Designing a minibinder for a DUF5675 family protein

The target is a DUF5675 family protein from Flavobacteriaceae, or possibly one domain of it. The site lies mostly on beta strands, where hydrophobic side chains and serines are interspersed with arginines.

Target sequence: MKKNCPEVRMHRYNQDRNQTLSSAVIINPIRQLVYSSVMLERGWRNNENRVSCLPIGIYPLVLEYSPAFKMDLWEIKESGHRSECKFHAANFWKQLNGCVAPGRRPRDLDNDGYLDVTDSKKTLADFHKALSGYTEAVLVITGEPGIN

Starting binder, 71 residues: DEKKEKMFDRLTDFLLSKLPFFYIKKGNKPPRKAVIKKLKELIELLEKNGWIPKEVHKEFEKLIRESEKLN

Backbone model:
């Protein structure tokens, strides 16, 4: 692992057919814990592009301009056949097409029986602030909570 | 030093494993007082060693307060 870049660590603790929730922290290269949040993903759908969360593992993160979002976003690289997996704002699991949404708290916002996250836009801003000054990072996804 | 690095790694791993007790809302009960106490002790230890900034400490304090209101 690169010692001179931040590390984003996601620990998956809850998963059902449609959504996945992680606790997450960011550790900077001088060993400070500079961020904490929840992360929302889709459920596991056999690593299918645009409908599944990613496999557990370690991935490079790169800050890249997203034409679709018209802003720089952190993109998850070396994801095999997956395309455009990135961190972006979304409060509802349905708004994610294989991406990851940071949020403050889990909540079933639309009463559909599947948990969403609150305050994703502000939490994404905090995520970007915690990674400020870097264009590369490492993502570590762990945890196999089982399907509800 | 190497001892401090190992301590940091253990504390952050422990933190990451315990945060879910404070986040799950649907069907879950609030964390017990003993779990809340452990998080408070962990956050104080991280702060004393200069391993978390004030902003992150305040977010954990808010999380703890929200959990205490549920008990």
């Amino acid at each position: 692992m690169k010692k001179n870049c931040p590390e984003v660590r996601m620990h998956r603790y809850n998963q059902d057919r449609n959504q996945t929730l992680s606790s997450a922290v960011i550790i900077n290269p001088i060993r400070q814990l500079v961020y904490s949040s929840v992360m929302l993903e889709r459920g596991w759908r056999n690593n299918e592009n645009r409908v599944s969360c990613l496999p557990i593992g370690i991935y490079p993160l790169v800050l890249e301009y997203s034409p679709a979002f018209k802003m720089d976003l952190w993109e998850i690289k070396e994801s095999g056949h997956r395309s455009e997996c990135k961190f972006h704002a979304a409060n509802f699991w349905k708004q994610l097409n294989g991406c990851v949404a940071p949020g403050r708290r889990p909540r079933d916002l639309d009463n559909d029986g599947y948990l969403d996250v609150t305050d994703s836009k502000k939490t994404l801003a905090d995520f970007h602030k915690a990674l400020s000054g870097y264009t590369e990072a490492v993502l570590v996804i762990t945890g196999e909570p089982g399907i509800n | 030093d190497e001892k401090k690095e190992k301590m940091f790694d253990r504390l952050t791993d422990f933190l990451l494993s315990k945060l879910p007790f404070f986040y799950i809302k649907k069907g879950n009960k609030p964390p017990r007082k003993a779990v809340i106490k452990k998080l408070k002790e962990l956050i104080e230890l991280l702060e004393k060693n200069g391993w978390i900034p004030k902003e992150v400490h305040k977010e954990f304090e808010k999380l703890i307060r929200e959990s205490e209101k549920l008990n």

Every structure here is a prediction and every effect comes from comparing modelled interfaces, so nothing is measured.

In the starting binder, helix 1 lays F8, T12, L16, L19 and P20 across the target's strands, and Y23 follows in a loop. Another loop pairs its backbone with target L33, while helix 3 reaches target V34, S36, R104 and R105. Each trial modifies the best design so far, called the reference, and is judged against it.

1. When K26L/E59A is applied, predicted binding weakens sharply. In the reference, binder loop residue K26 only grazes target D108, G113 and L115, while E59 in helix 3 forms a salt bridge with target R104. The variant cannot be placed reliably on the target. Losing the bridge may matter, but the two changes are not tested separately.

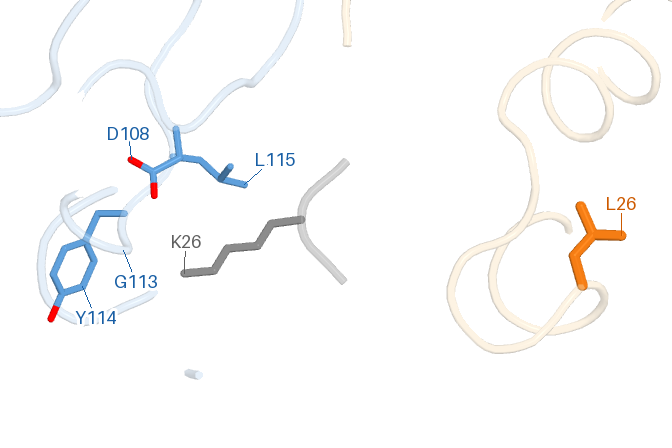
K26L overlaid on the reference pose, with the old side chain gray, the new one orange and target D108, G113, Y114 and L115 blue. The close-ups each come from a single predicted structure, whose polar contacts are dashed; the discussion ignores those that don't recur across predictions.

2. Versus the reference, the L19T variant is predicted to be a much weaker binder. L19 in helix 1 rests against target S23, and with threonine there no dependable binding mode emerges. A shorter, polar, beta-branched residue offers less hydrophobic surface and suits a helix less well, and either drawback could be responsible.

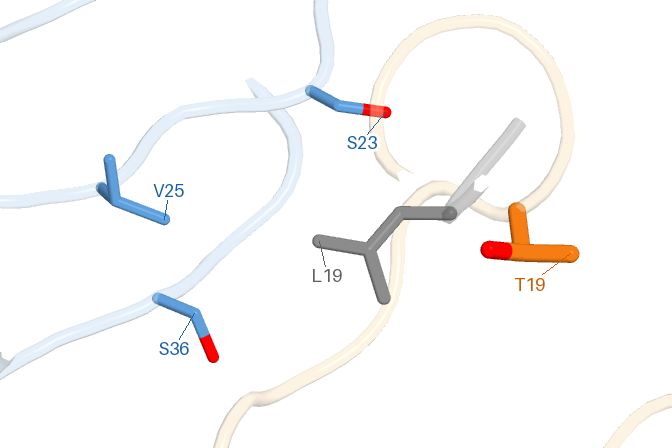
L19T beside target S23, V25 and S36.

3. In the modelling, P20I/K25Y appears to compromise binding severely. P20 in helix 1 touches target Y13 and S23, whereas isoleucine keeps only Y13. In the loop, Y25 settles against target P106, which lysine hardly reaches, but binder Y23 exchanges P106 for target S37. Binder D9 also loses its salt bridge to target R31, and G50 its hydrogen bond to target Q32. Either change could drive these losses.

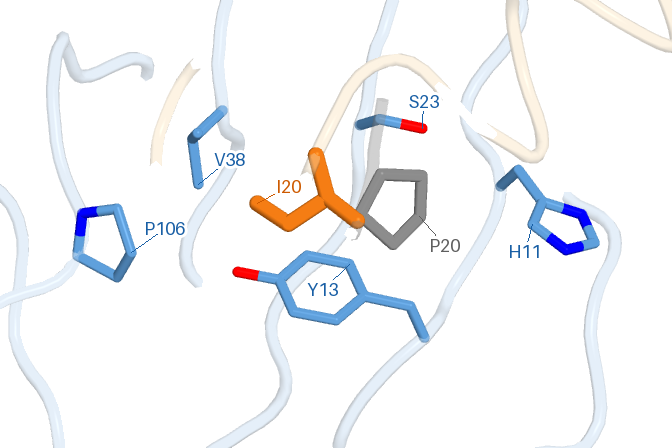
P20I among target H11, Y13, S23, V38 and P106.

4. The predicted result for K25P is a large setback. Binder K25 only brushes target P106, so its contacts hardly explain why the variant's placement becomes uncertain. Proline restricts the backbone and removes an amide hydrogen, which may keep this loop from taking the shape it needs.

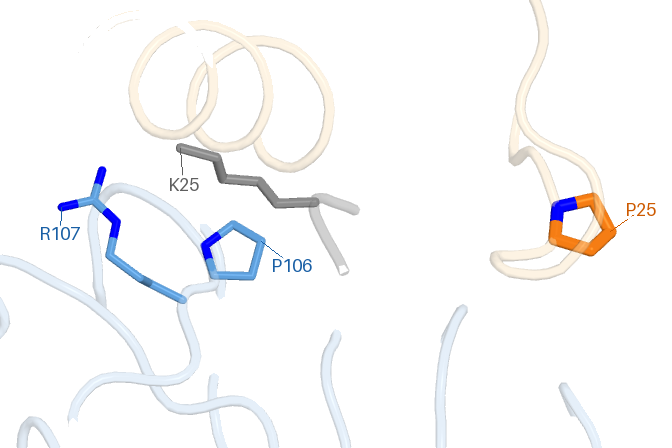
K25P overlaid on the reference pose, near target P106 and R107.

5. With L63E/E66R applied, the modelled hold on the target weakens. In helix 3, L63 lies against target R105 and E66 forms a salt bridge with it. The new E63 takes over the bridge, but R66 brings a positive charge up against the same arginine, and repulsion plausibly outweighs the gain. Binder D9, Y23 and G50 also lose their respective contacts with target R31, S23 and Q32.

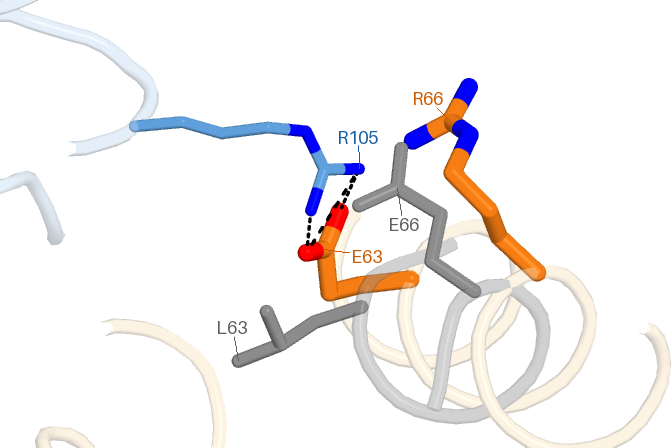
L63E/E66R around target R105.

6. Against the reference, P20W is expected to be the weaker binder. Tryptophan still meets target Y13 but gives up proline's contact with target S23, and the bridge from binder E59 to target R104 disappears. The large ring apparently fits this spot less well than the compact proline.

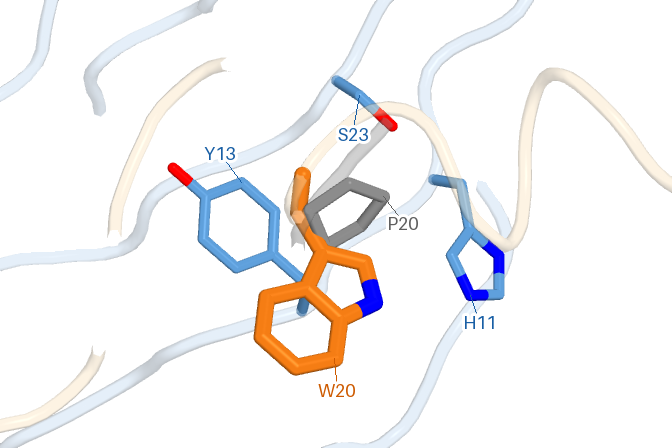
P20W with target H11, Y13 and S23.

7. By the prediction, T12V/K25Y appears to boost binding, and it becomes the reference in place of the starting design. V12 in helix 1 keeps threonine's contact with target I27, with a methyl replacing the hydroxyl beside that hydrophobic partner. Y25 lies against target P106 and L115, where lysine only skims P106. Both changes plausibly improve nonpolar packing, though neither can be credited alone. K25Y is evidently acceptable here, which casts suspicion on P20I in trial 3.

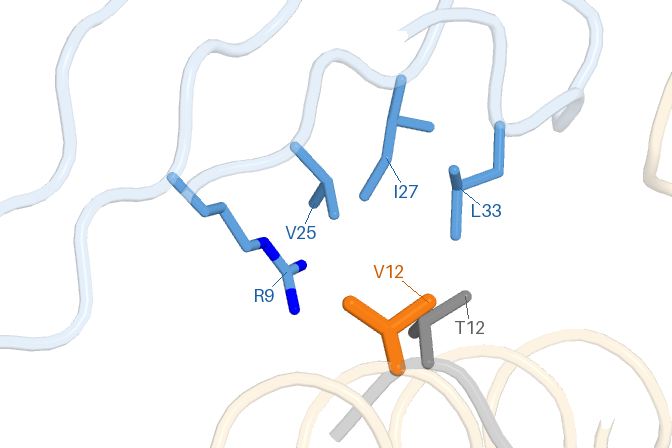
T12V near target R9, V25, I27 and L33.

8. For Y23H/W51F, the computed outcome is a setback. In the reference, binder Y23 contacts target Y13, S23, V38 and P106 and hydrogen-bonds to the backbone of target S37. Histidine loses that bond and trades packing against target S23 for a hydrogen bond. In the other loop, F51 preserves the backbone pairing with target L33 but lacks tryptophan's contact with target R31. Binder L16 and P20 also lose contacts around target S23, although L19 gains one.

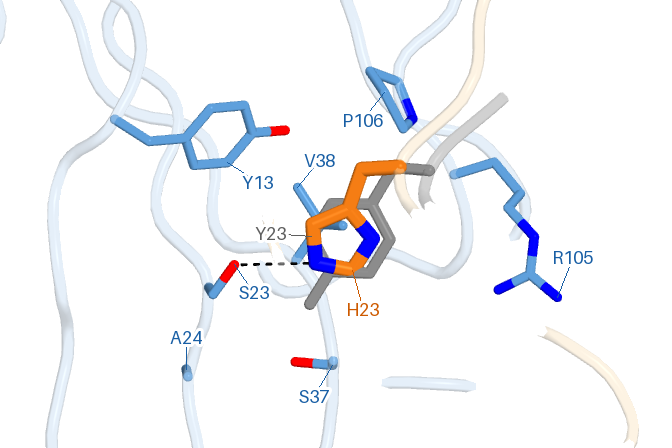
Y23H with target residues including Y13, S23, S37, V38 and P106.

9. Once P20N is applied, binding is predicted to fall steeply. Asparagine still touches target Y13 and replaces packing against target S23 with a backbone hydrogen bond, but the binder shifts position. Its L16 loses a backbone hydrogen bond to target S23, and its Y23 leaves target Y13 and S23. Proline may therefore help to position its neighbours.

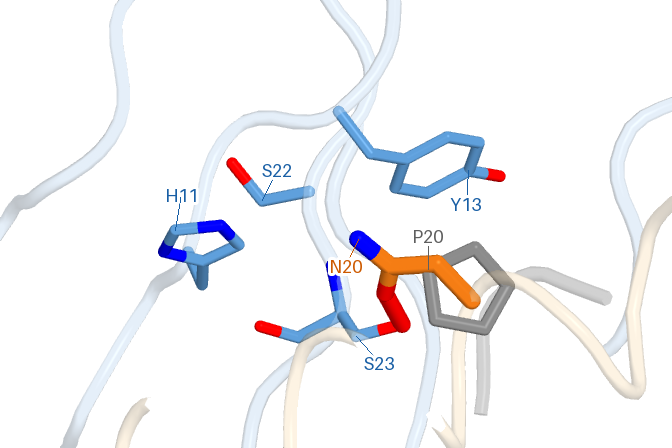
P20N beside target H11, Y13, S22 and S23.

10. Compared with the reference, Y23H alone is modelled as a far weaker binder. Histidine retains target S23, V38 and P106 but loses Y13 and the bond to S37. At target S23, binder L16 loses its hydrogen bond and P20 its packing, while L19 gains contact. The smaller, more polar ring probably fills this surface poorly. The milder loss in trial 8 suggests that W51F cushions the change, for reasons the contacts leave unclear.

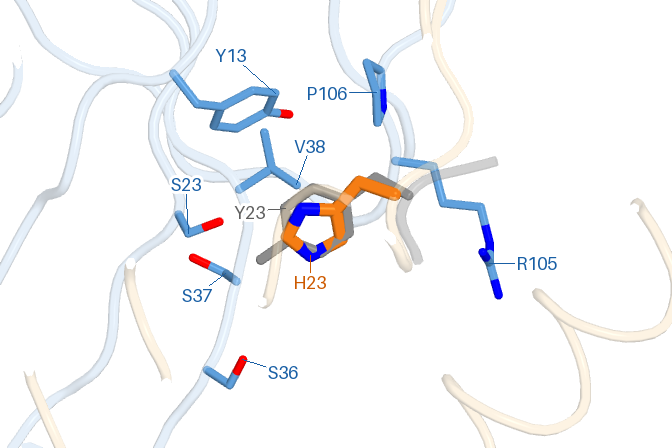
Y23H among target Y13, S23, S36, S37, V38, R105 and P106.

11. In the calculation, D13A appears to damage binding badly. D13 in helix 1 forms a salt bridge with target R9, which alanine cannot do, and the variant finds no convincing position on the target. Since alanine is generally comfortable in a helix, the missing charge pair is the likelier cause.

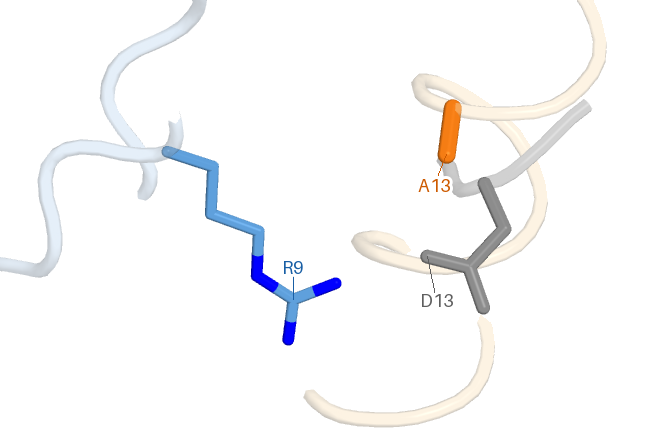
D13A overlaid on the reference pose, next to target R9.

12. P53V comes out as a predicted improvement and is carried into the reference. In the binder's loop, P53 touches target V34. Valine keeps that contact, adds target Q32 and makes a backbone-to-backbone hydrogen bond with target L33, while binder V56 gains target Y35. Unlike proline, valine has an amide hydrogen to donate, which probably lets the loop pair more fully with the target's strand.

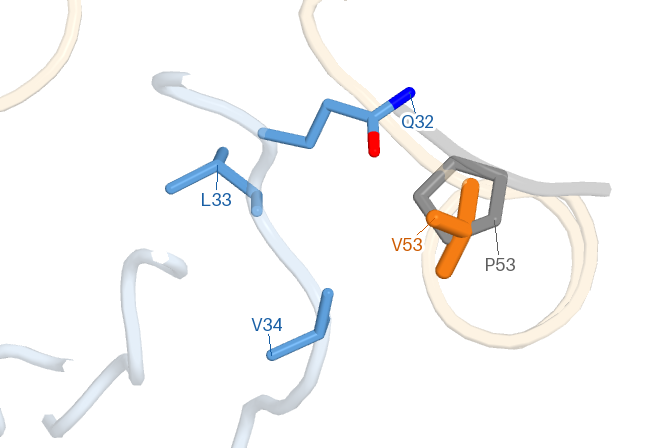
P53V along target Q32, L33 and V34.

13. When F60Y is applied, predicted binding stays about the same. F60 in helix 3 sits against target S36. Tyrosine keeps that packing and adds a hydrogen bond to the serine, and binder L19 picks up target S23. The new bond may only repay the cost of removing water from the hydroxyl. The reference keeps F60.

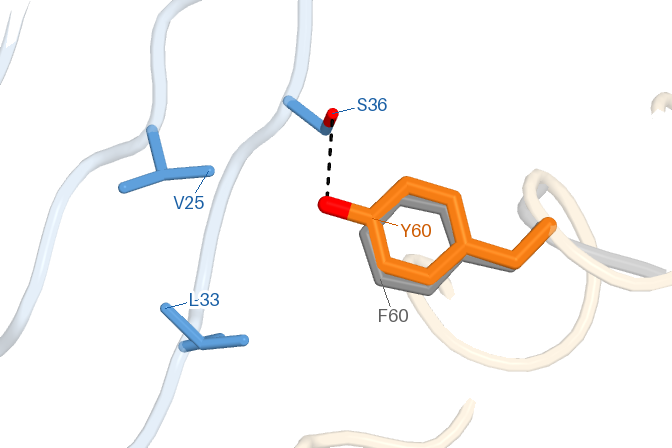
F60Y near target V25, L33 and S36.

14. Versus the reference, F8L/P20N is expected to bind far more weakly. Both positions are in helix 1, where F8 covers target I27 and R31 and P20 meets target Y13 and S23. The variant's complex is too uncertain for new contacts to be read. P20N is already harmful in trial 9, so the share due to F8L is unknown.

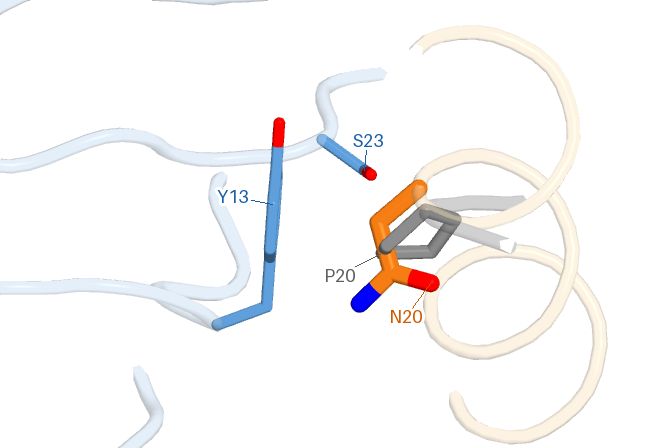
P20N with target Y13 and S23.

15. As modelled, P20N alone appears to compromise binding heavily. With proline's fit against target Y13 and S23 removed, no trustworthy arrangement remains. This change is thus enough to account for trial 14, and the added backbone pairing at binder V53 does not compensate for it.

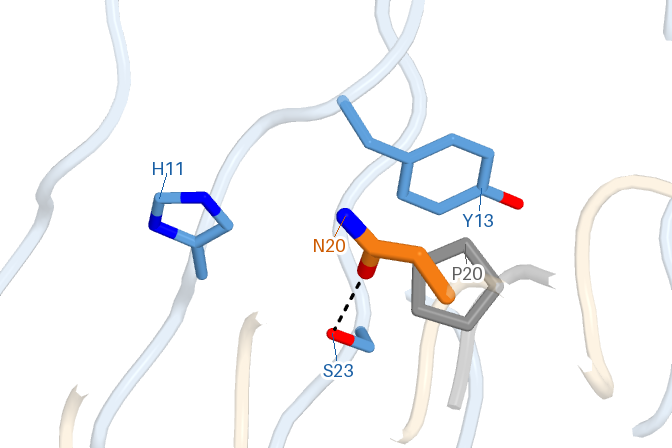
P20N near target H11, Y13 and S23.

16. The forecast for P20N/F60Y is a major setback. The reference touches target Y13 and S23 through P20 and target S36 through F60, whereas the variant's placement is unresolved. F60Y alone is about neutral and P20N alone is very harmful, so the asparagine is the probable cause.

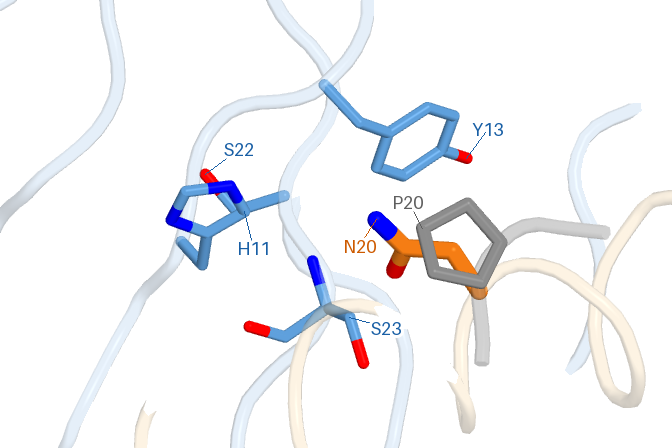
P20N among target H11, Y13, S22 and S23.

17. With F8L/Y23H in place, computed binding drops greatly. Two aromatic binder residues shrink together: F8, which lies on target I27 and R31, and Y23, which spans target Y13, S23, V38 and P106. No reliable complex results. Y23H may suffice to explain this, given trial 10, and F8L is again not isolated.

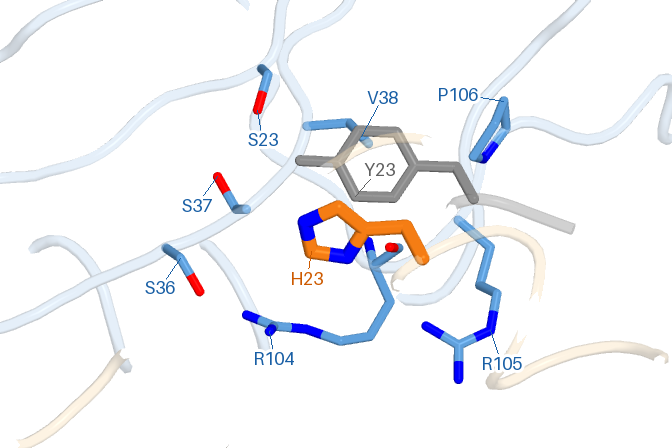
Y23H with target residues including S23, V38, R105 and P106.

18. Relative to the reference, F8Y is predicted to be much the weaker binder. The change only adds a hydroxyl to the ring that rests on target I27 and R31, yet the binder can no longer be positioned with confidence. The hydroxyl may be crowded or buried without a partner, though there are no dependable contacts to confirm this.

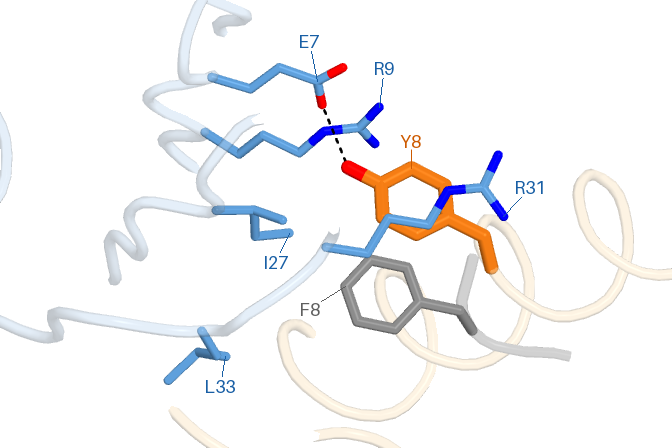
F8Y among target E7, R9, I27, R31 and L33.

The best design overall comes from trial 12 and carries T12V/K25Y/P53V. It is predicted to bind far better than the starting design, and its interface is modelled with confidence.

Final sequence: DEKKEKMFDRLVDFLLSKLPFFYIYKGNKPPRKAVIKKLKELIELLEKNGWIVKEVHKEFEKLIRESEKLN

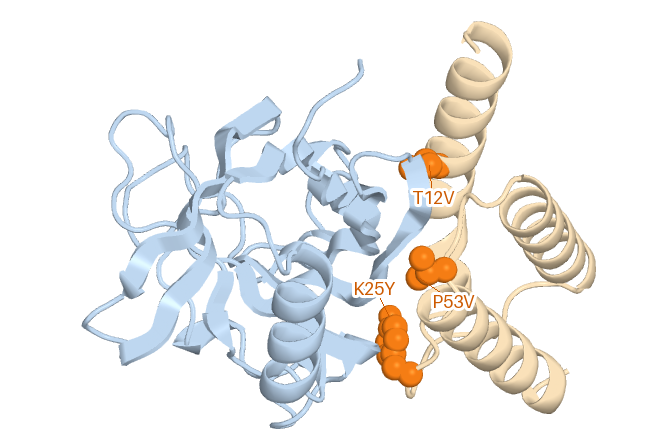
The whole final complex, with the target pale blue, the binder pale orange and the side chains changed by T12V/K25Y/P53V as orange spheres.

The predictions favor a largely nonpolar face on binder helix 1: phenylalanine at 8 and valine at 12 against target I27, leucine at 16 across target R9, H11 and S23 to V25, and proline at 20 against target Y13 and S23. They also favor keeping L19, and an acid at 13 opposite target R9. In the loops, the preferred design has tyrosine at 23 over target Y13, S23, V38 and P106, and tyrosine at 25 on target P106 and L115, although Y25 and V12 are supported only as a pair. Binder W51 and V53 pair with the backbone of target L33, and a free amide at 53 seems useful. In helix 3, either phenylalanine or tyrosine serves at 60, while L63 and the acids E59 and E66 meet target R105.

The predictions argue against isoleucine, tryptophan or asparagine at binder position 20, histidine at 23, proline at 25, threonine at 19, alanine at 13 and tyrosine at 8. They also disfavor the combinations K26L/E59A, which removes a salt bridge, and L63E/E66R, which places a positive charge beside target R105.